# Nanobody design against a bacterial thioredoxin-like fold domain-containing protein

Target sequence: MNVRIIATRGCSHRHNLERELKDLAIVYEVLFVEDHPEIVQRYNIRHSPNLVVDEEVVFRRQPTEDELRALFKSN

Starting nanobody, numbered sequentially along the chain: EVQLVESGGGLVQPGGSLTLSCAASGFLSNNTQRAWYRQAPGKKRELVAFITKKRRNHYMDSVKGRFTISRDNAKNSVYLQMNSLRAEDTAVYYCAADESGDRPGSWGQGTLVTVSS

Predicted structure:
Amino acid sequence: MNVRIIATRGCSHRHNLERELKDLAIVYEVLFVEDHPEIVQRYNIRHSPNLVVDEEVVFRRQPTEDELRALFKSN
Amino acid sequence: EVQLVESGGGLVQPGGSLTLSCAASGFLSNNTQRAWYRQAPGKKRELVAFITKKRRNHYMDSVKGRFTISRDNAKNSVYLQMNSLRAEDTAVYYCAADESGDRPGSWGQGTLVTVSS
């Protein structure tokens, strides 16, 4: 399972999303739109943060704790 | 705007099954995530399940293994198959559209599910 956060470097919400993913023991990477401008058009990025799972943008905002548990808890 | 209409609620015995439907009218792209929420009397509205545009299904632990969410993009509809119903599943069920993971802008009016012996 490939998990990415797409964010701006100034996005304060990104840190909370990283903390929540770490608490769930999810391996992830961060892509900054400033470093990868091609991803803005590819994924239609308009806001920050975005959570991408297996090439699908699942959230274009900070997800709720329930949404993250539903997404990543297998059982 | 988009109009969401839930249907399929009713009275059912414990252990029974029920299928909820949510039809969308107006402009709703197939990019939308669709979700079911429920609200029991005196409780906060809680997430039940959601389905991504790529049909990935995700469930809260309380319903996992008993409920199945699905979508039919041609009919602009989402469904919730509820099996092995329990008294604690009694609630008003709402469908929601989350436009490609953006803030949800649309909710249905709700459909009542009552599970009682």
């Amino acid at each position: 399972m490939n998990v990415r956060i797409i964010a701006t470097r100034g996005c304060s919400h990104r840190h909370n999303l990283e903390r929540e993913l770490k608490d769930l023991a999810i391996v992830y990477e961060v892509l900054f739109v400033e470093d990868h401008p091609e991803i803005v058009q590819r994924y239609n990025i308009r806001h920050s943060p975005n959570l991408v799972v297996d090439e699908e943008v699942v959230f274009r905002r900070q997800p709720t704790e329930d949404e993250l548990r539903a997404l990543f808890k297998s059982n | 705007e988009v109009q969401l209409v839930e249907s399929g609620g009713g009275l059912v015995q414990p252990g029974g099954s029920l299928t909820l439907s949510c039809a969308a009218s107006g402009f709703l792209s197939n990019n939308t995530q669709r979700a079911w929420y429920r609200q029991a009397p005196g409780k906060k509205r809680e997430l039940v399940a959601f389905i991504t545009k790529k049909r990935r299904n995700h469930y809260m632990d309380s319903v996992k293994g008993r409920f199945t969410i699905s979508r039919d993009n041609a009919k602009n509809s989402v469904y919730l198959q509820m099996n092995s119903l329990r008294a604690e599943d009694t609630a008003v069920y709402y469908c929601a559209a989350d436009e490609s993971g953006d803030r949800p802008g649309s909710w249905g009016q709700g459909t009542l599910v009552t599970v009682s012996s």

All structures and binding changes here are computed predictions, not laboratory measurements.

## Mutant 1: G101A+D102G

In the binder's CDR3, the Gly101 backbone hydrogen-bonds to target Arg61, while Asp102 grazes target His47, Arg60 and Arg61. Would binding suffer with G101A+D102G?

Result: No, it is predicted to hold about steady. Neither new residue keeps a stable contact, which suggests that the original contacts contribute little. The starting design remains the current lead.

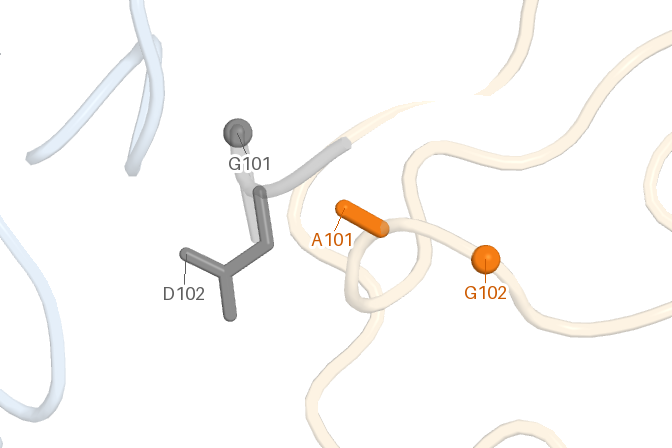
G101A+D102G with the old binder laid onto the new pose, old side chains gray and new ones orange; target residues, blue in other close-ups, are too distant to draw. In every panel, a dashed line is a polar contact in that particular model; the text follows the consensus of the predictions, so the two can differ.

## Mutant 2: S100D

Ser100 in the binder's CDR3 rests against target Arg60. Is predicted binding increased, decreased or unchanged by S100D?

Result: Increased. Asp100 keeps that contact, forms salt bridges with target Arg46 and Arg60, and hydrogen-bonds to Arg60 through its backbone. A negative charge probably suits this arginine-rich patch. The mutant becomes the current lead.

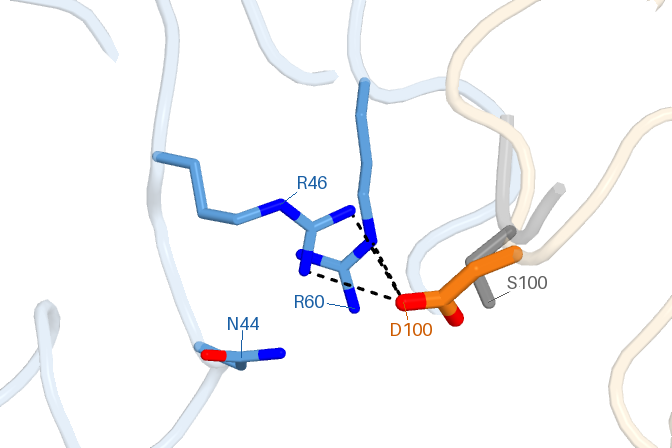
S100D with target Asn44, Arg46 and Arg60.

## Mutant 3: F50M+R103I

Binder Phe50, in CDR2, lies against target Phe59, Ala70 and Leu71, and Arg103, in CDR3, brushes target Arg61. Is F50M+R103I likely to gain or lose affinity?

Result: Likely to lose a great deal. The binder can no longer be placed on the target with confidence. Methionine may cover the hydrophobic patch less well than a ring, but the two changes cannot be separated. Neither is kept.

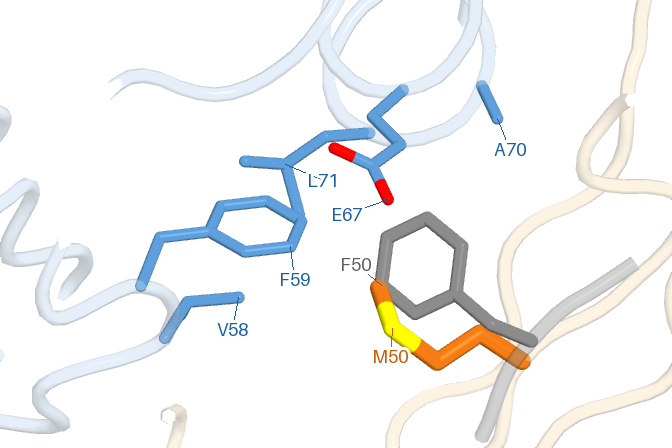
F50M with target Val58, Phe59, Glu67, Ala70 and Leu71.

## Mutant 4: Y59W

Tyr59 in the binder's CDR2 only just reaches target Ala70. If Y59W were made, would binding suffer?

Result: Yes, predicted binding suffers. Trp59 leans on target Ser74, and binder His58 gains a hydrogen bond to that serine, but binder Lys64 loses its bond to the backbone of target Lys73. The larger ring may shift this edge of the interface unfavorably. The current lead stands.

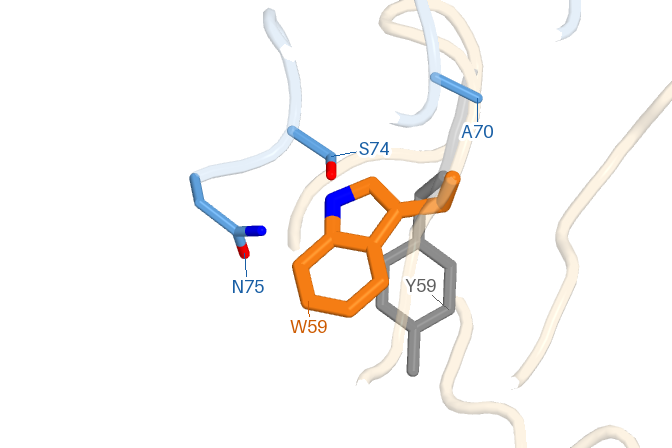
Y59W with target Ala70, Ser74 and Asn75.

## Mutant 5: Q33I+H58Y

Binder Gln33, in CDR1, touches target Val58 and hydrogen-bonds to its backbone. Binder His58, in CDR2, sits against target Ala70 and Leu71, bonding to the Leu71 backbone. Does Q33I+H58Y increase binding, decrease it or leave it unchanged?

Result: Predicted binding increases. Ile33 meets target Val58 and Phe59, while Tyr58 stays on Ala70 and Leu71. The old hydrogen bonds go, as does binder Asp100's backbone bond to target Arg60, and binder Lys53 eases away from target Glu56 and the like-charged Arg60. Better hydrophobic coverage may outweigh the losses, though neither change can be credited alone. Both are carried forward.

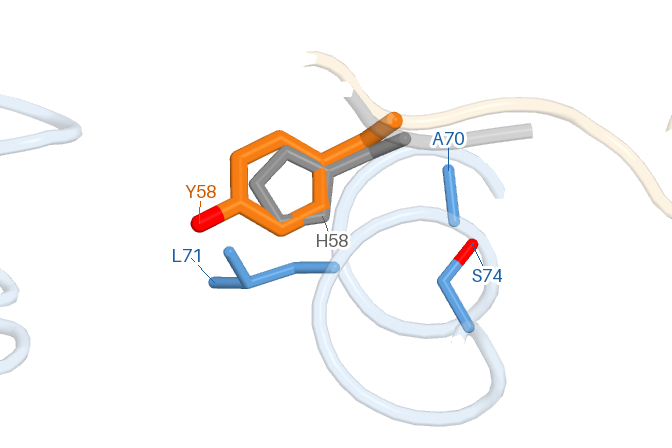
H58Y with target Ala70, Leu71 and Ser74.

## Mutant 6: K54H+G101N

Binder Lys54, in CDR2, lies along target Glu56 and makes a backbone hydrogen bond to it; binder Gly101 now skims target His47. Should K54H+G101N gain or lose affinity?

Result: It is expected to lose affinity. His54 keeps the old contacts and adds a hydrogen bond to Glu56, binder Phe50 reaches target Glu67, and Asn101 finds no lasting partner. These contacts do not explain the decline. The pair is dropped.

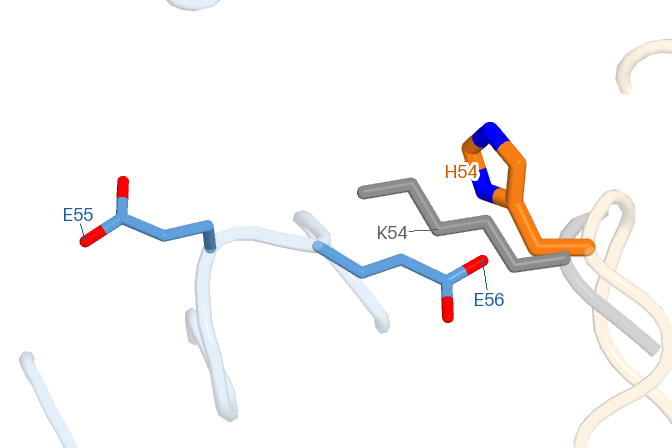
K54H with target Glu55 and Glu56.

## Mutant 7: D102G

Binder Asp102 has only a glancing contact with target His47. Would D102G on its own hurt binding?

Result: No, modelled binding stays about the same. Gly102 makes a backbone hydrogen bond to target Arg61 without a clear benefit, and the aspartate side chain appears dispensable. The current lead is unchanged.

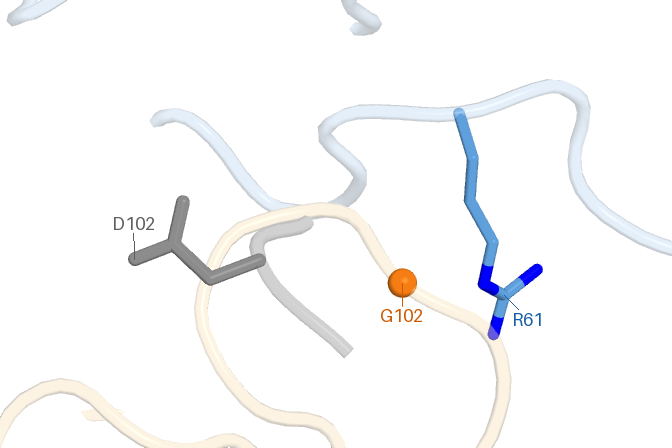
D102G with target Arg61, the old binder laid onto the new pose.

## Mutant 8: F50D+Y59Q

Binder Phe50 covers target Phe59, Ala70 and Leu71, while binder Tyr59 brushes target Ala70 and Ser74. Is predicted binding increased, decreased or unchanged by F50D+Y59Q?

Result: Greatly decreased, and no reliable bound arrangement emerges. Burying a charged aspartate against nonpolar side chains is probably costly, although losing the ring at binder position 59 may also matter. Both changes are discarded.

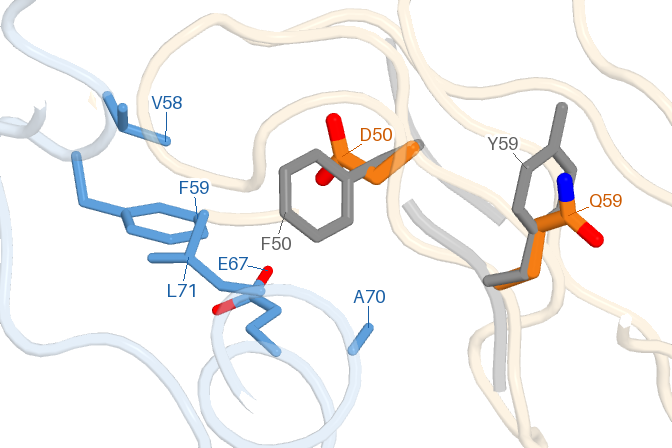
F50D+Y59Q laid onto the earlier design's pose, with target Val58, Phe59, Glu67, Ala70 and Leu71.

## Mutant 9: R56Y+Y59H

Arg56 in the binder's CDR2 forms a salt bridge with target Glu56 and a hydrogen bond to the backbone of target Val53. Binder Tyr59 grazes target Ala70 and Ser74. Is R56Y+Y59H likely to gain or lose affinity?

Result: A large loss is predicted, with the binder's position left uncertain. Tyrosine cannot replace arginine's charge pairing, which is a plausible cause, but Y59H may share the blame. The current lead stays.

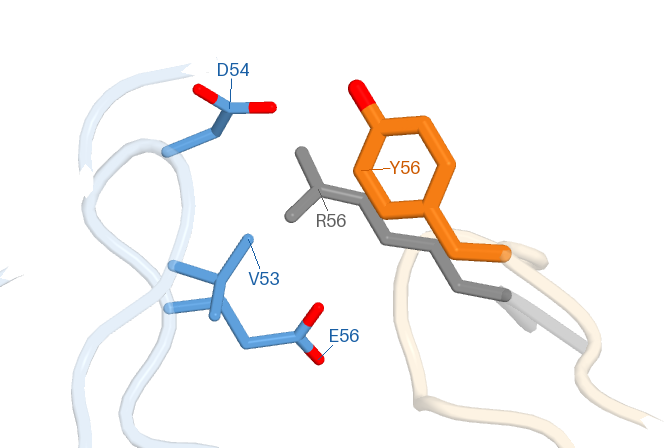
R56Y with target Val53, Asp54 and Glu56.

## Mutant 10: R56L

Binder Arg56, the partner of target Glu56 and the Val53 backbone, now changes alone. Would binding suffer with R56L?

Result: Yes, predicted binding suffers badly. Leu56 hardly reaches Glu56, and new backbone hydrogen bonds from binder Asp100 and Gly101 to target Arg60 do not compensate. This site appears to need a long, positive hydrogen-bond donor, so Arg56 stays.

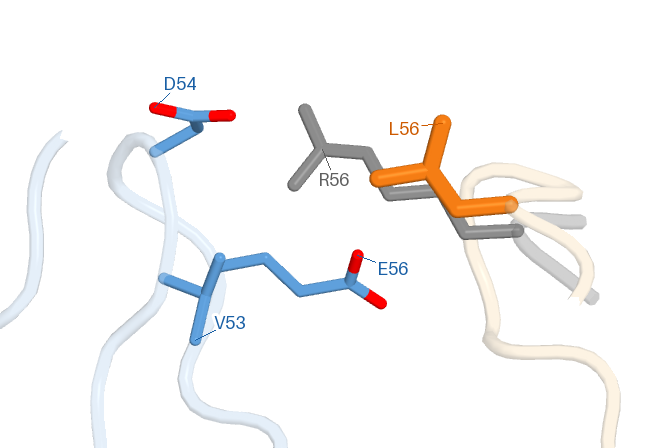
R56L with target Val53, Asp54 and Glu56.

## Mutant 11: Y59I

Binder Tyr59 sits at the rim, in faint contact with target Ala70 and Ser74. Does Y59I raise binding, lower it or leave it unchanged?

Result: Computed binding falls sharply, and the complex cannot be modelled with confidence. Such light contacts do not explain so large an effect. The ring may support the shape of CDR2 in a way that branched isoleucine cannot. The change is not kept.

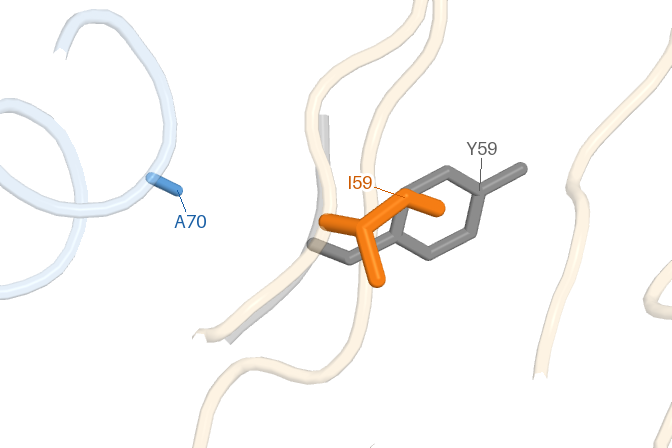
Y59I with target Ala70.

## Mutant 12: F50L+D100E

Binder Phe50 spans target Phe59, Ala70 and Leu71, while Asp100 in the current lead only skims target Arg60. Is affinity likely to rise or fall with F50L+D100E?

Result: It is predicted to fall. Glu100 forms a salt bridge with Arg60, which binder Asp102 also meets, but Leu50 retains only Phe59. Binder Ile33 loses target Phe59, and binder Met60 loses target Asp66. Thinner hydrophobic packing probably outweighs the added charge pair. Neither change goes forward.

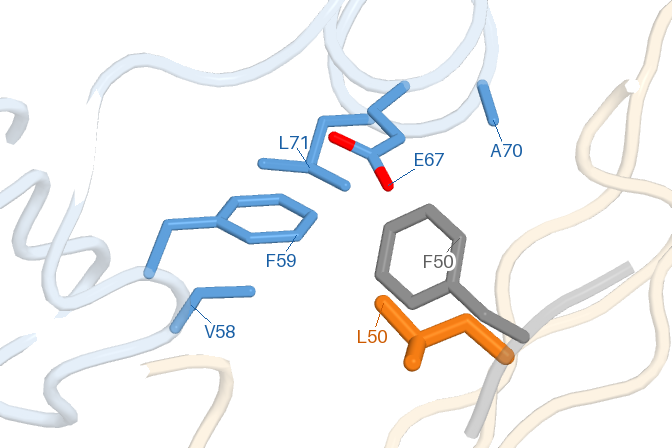
F50L with target Val58, Phe59, Glu67, Ala70 and Leu71.

## Mutant 13: D98G+G101A

Asp98 in the binder's CDR3 forms a salt bridge with target Arg61, though it lies near the like-charged target Glu67. Binder Gly101 grazes target His47. Would D98G+G101A weaken binding?

Result: Yes, severely in the prediction, which finds no convincing placement. G101A is tolerated alongside D102G in mutant 1, so suspicion falls on the lost Asp98 salt bridge, although that change is not isolated. The current lead stands.

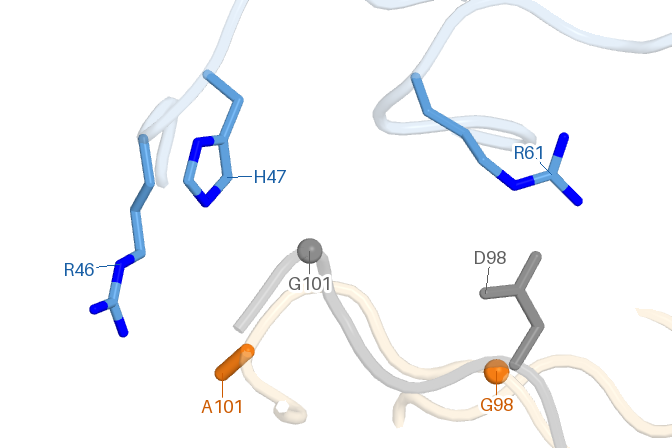
D98G+G101A laid onto the earlier design's pose, with target Arg46, His47 and Arg61.

## Mutant 14: K53Y+Y58W

The backbone of binder Lys53, in CDR2, hydrogen-bonds to target Glu56, and binder Tyr58 rests on target Ala70 and Leu71. Is expected binding increased, decreased or unchanged by K53Y+Y58W?

Result: Greatly decreased, and the modelled complex is too uncertain to read contacts from. Two bulkier side chains may crowd CDR2 against the target, but either could be responsible. Both are dropped.

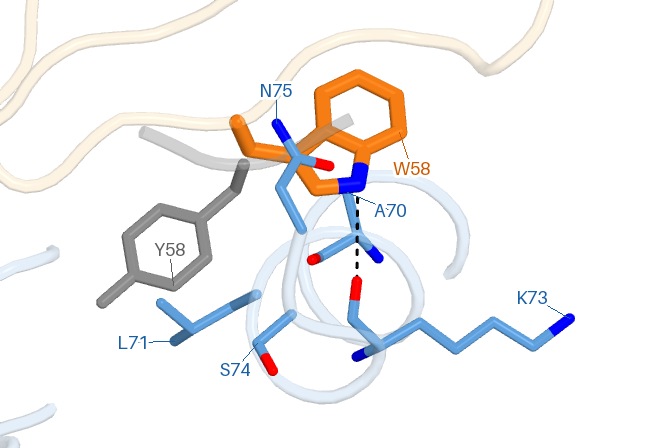
Y58W with target Ala70, Leu71, Lys73, Ser74 and Asn75.

## Mutant 15: K53P+Y59W

Binder Lys53 bonds through its backbone to target Glu56, and binder Tyr59 brushes target Ala70 and Ser74. Is K53P+Y59W likely to gain or lose affinity?

Result: A large gain is predicted, and this mutant becomes the current lead. Pro53 only grazes target Glu56 and Val57, and Trp59 touches Ala70 and Ser74 just as lightly. The new contacts lie elsewhere: the backbones of binder Asn31 and Asp100 hydrogen-bond to target Arg60 and His47 respectively, and binder Phe50 reaches target Glu67.

Proline may stiffen CDR2 in a shape that seats the whole binder better. Y59W alone is unfavorable in mutant 4, but that is a different background, so the credit belongs to the pair.

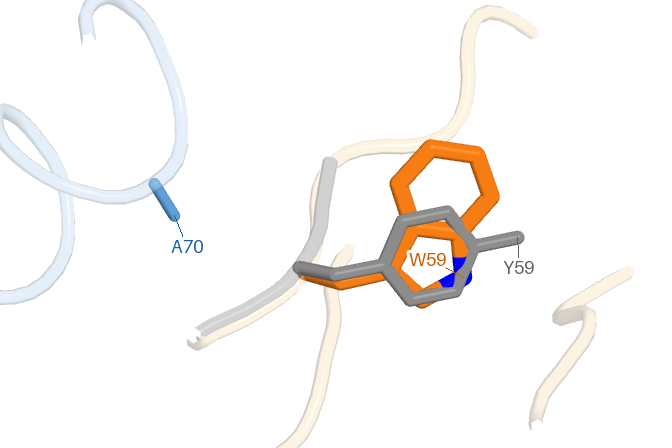
Y59W with target Ala70.

## Mutant 16: Y58W

Binder Tyr58 lies against Ala70 and Leu71 on the target's helix. If Y58W were made alone, would binding suffer?

Result: Yes, predicted binding suffers heavily. Trp58 keeps those contacts and adds a hydrogen bond to the Leu71 backbone, and binder Arg103 meets target Thr64. However, binder Phe50 loses target Glu67 and Ala70, and binder Met60 loses target Asp66. The larger ring probably pries its neighbors off the helix. Tyr58 is retained.

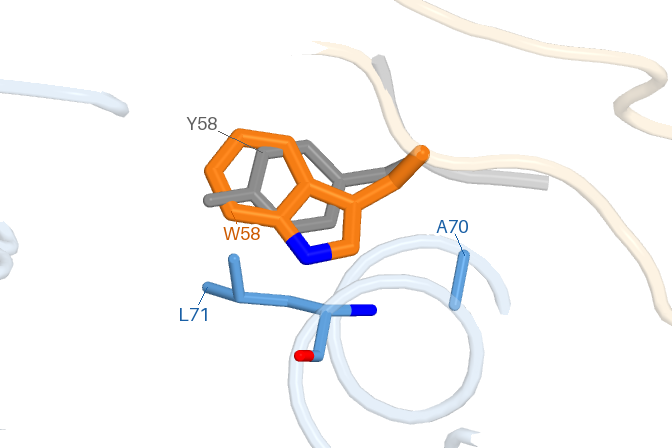
Y58W with target Ala70 and Leu71.

## Mutant 17: F50L+D100T

Binder Phe50 now contacts target Val58, Phe59, Glu67, Ala70 and Leu71. Binder Asp100 rests on target His47, hydrogen-bonding through both backbone and side chain. Does F50L+D100T increase binding, decrease it or leave it unchanged?

Result: Modelled binding decreases steeply. Leu50 reaches only Glu67 and Leu71, and Thr100 has no stable partner. Binder Arg103 moves clear of the like-charged target Arg61, but this is no rescue. As in mutant 12, leucine seems too small for the patch, though the lost His47 bonds may also count. The pair is discarded.

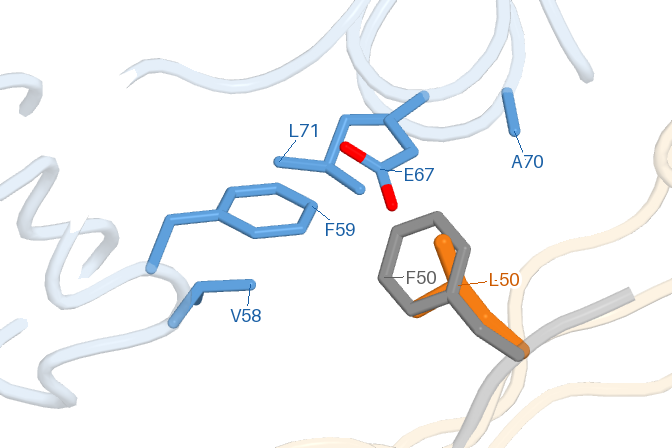
F50L with target Val58, Phe59, Glu67, Ala70 and Leu71.

## Mutant 18: N31Y

Asn31 in the binder's CDR1 hydrogen-bonds through its backbone to target Arg60. Is N31Y likely to gain or lose affinity?

Result: It is expected to lose affinity. Tyr31 merely brushes Arg60, and binder Ile33 loses target Phe59. A bulky side chain may displace the loop enough to break even a backbone bond. The change is not kept.

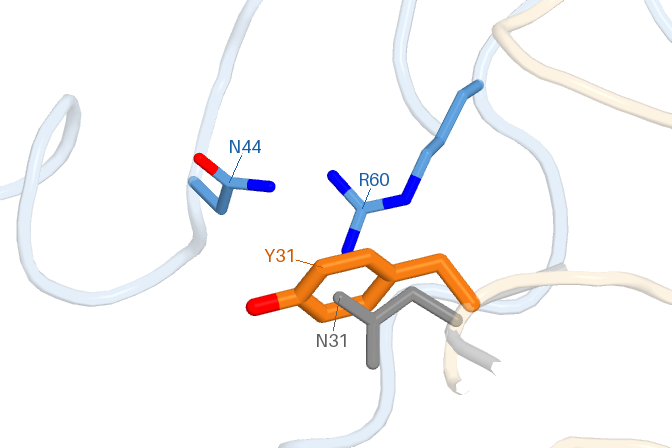
N31Y with target Asn44 and Arg60.

## What this target wants from a binder

The best design is mutant 15, carrying Q33I+K53P+H58Y+Y59W+S100D. It is predicted to bind far better than the starting nanobody, through a confidently modelled interface.

Final sequence: EVQLVESGGGLVQPGGSLTLSCAASGFLSNNTIRAWYRQAPGKKRELVAFITPKRRNYWMDSVKGRFTISRDNAKNSVYLQMNSLRAEDTAVYYCAADEDGDRPGSWGQGTLVTVSS

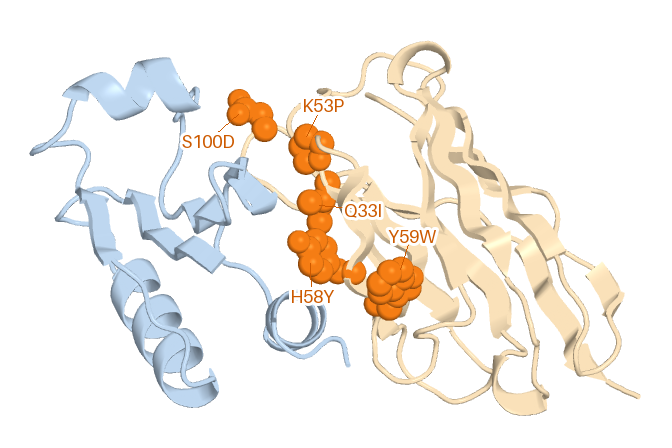
The final complex, with the target pale blue, the binder pale orange and side chains that differ from the start as orange spheres.

The predictions favor a hydrophobic center over target Val58, Phe59, Ala70 and Leu71. The binder supplies it with Phe50 and the jointly introduced Ile33 and Tyr58, while its framework residues Leu47 and Met60 rest on the helix near target Asp66. Every mutant replacing Phe50 fares worse, although each carries a second change. Tryptophan appears too large at binder position 58.

Around that center, the predictions favor complementary charges: binder Arg56 against target Glu56, probably binder Asp98 against target Arg61, and binder Asp100 near target Arg46, His47 and Arg60. Binder Thr52 and the Lys54 backbone also hydrogen-bond to Glu56. Uncharged replacements for Arg56 are best avoided.

Binder positions with little direct contact matter too, perhaps through loop shape. Pro53 with Trp59 is favored, whereas isoleucine at 59 and tyrosine at 31 are not; positions 101 and 102 tolerate the small residues of mutant 1. An added hydrogen bond or salt bridge does not by itself improve predicted binding, especially when the central packing loosens.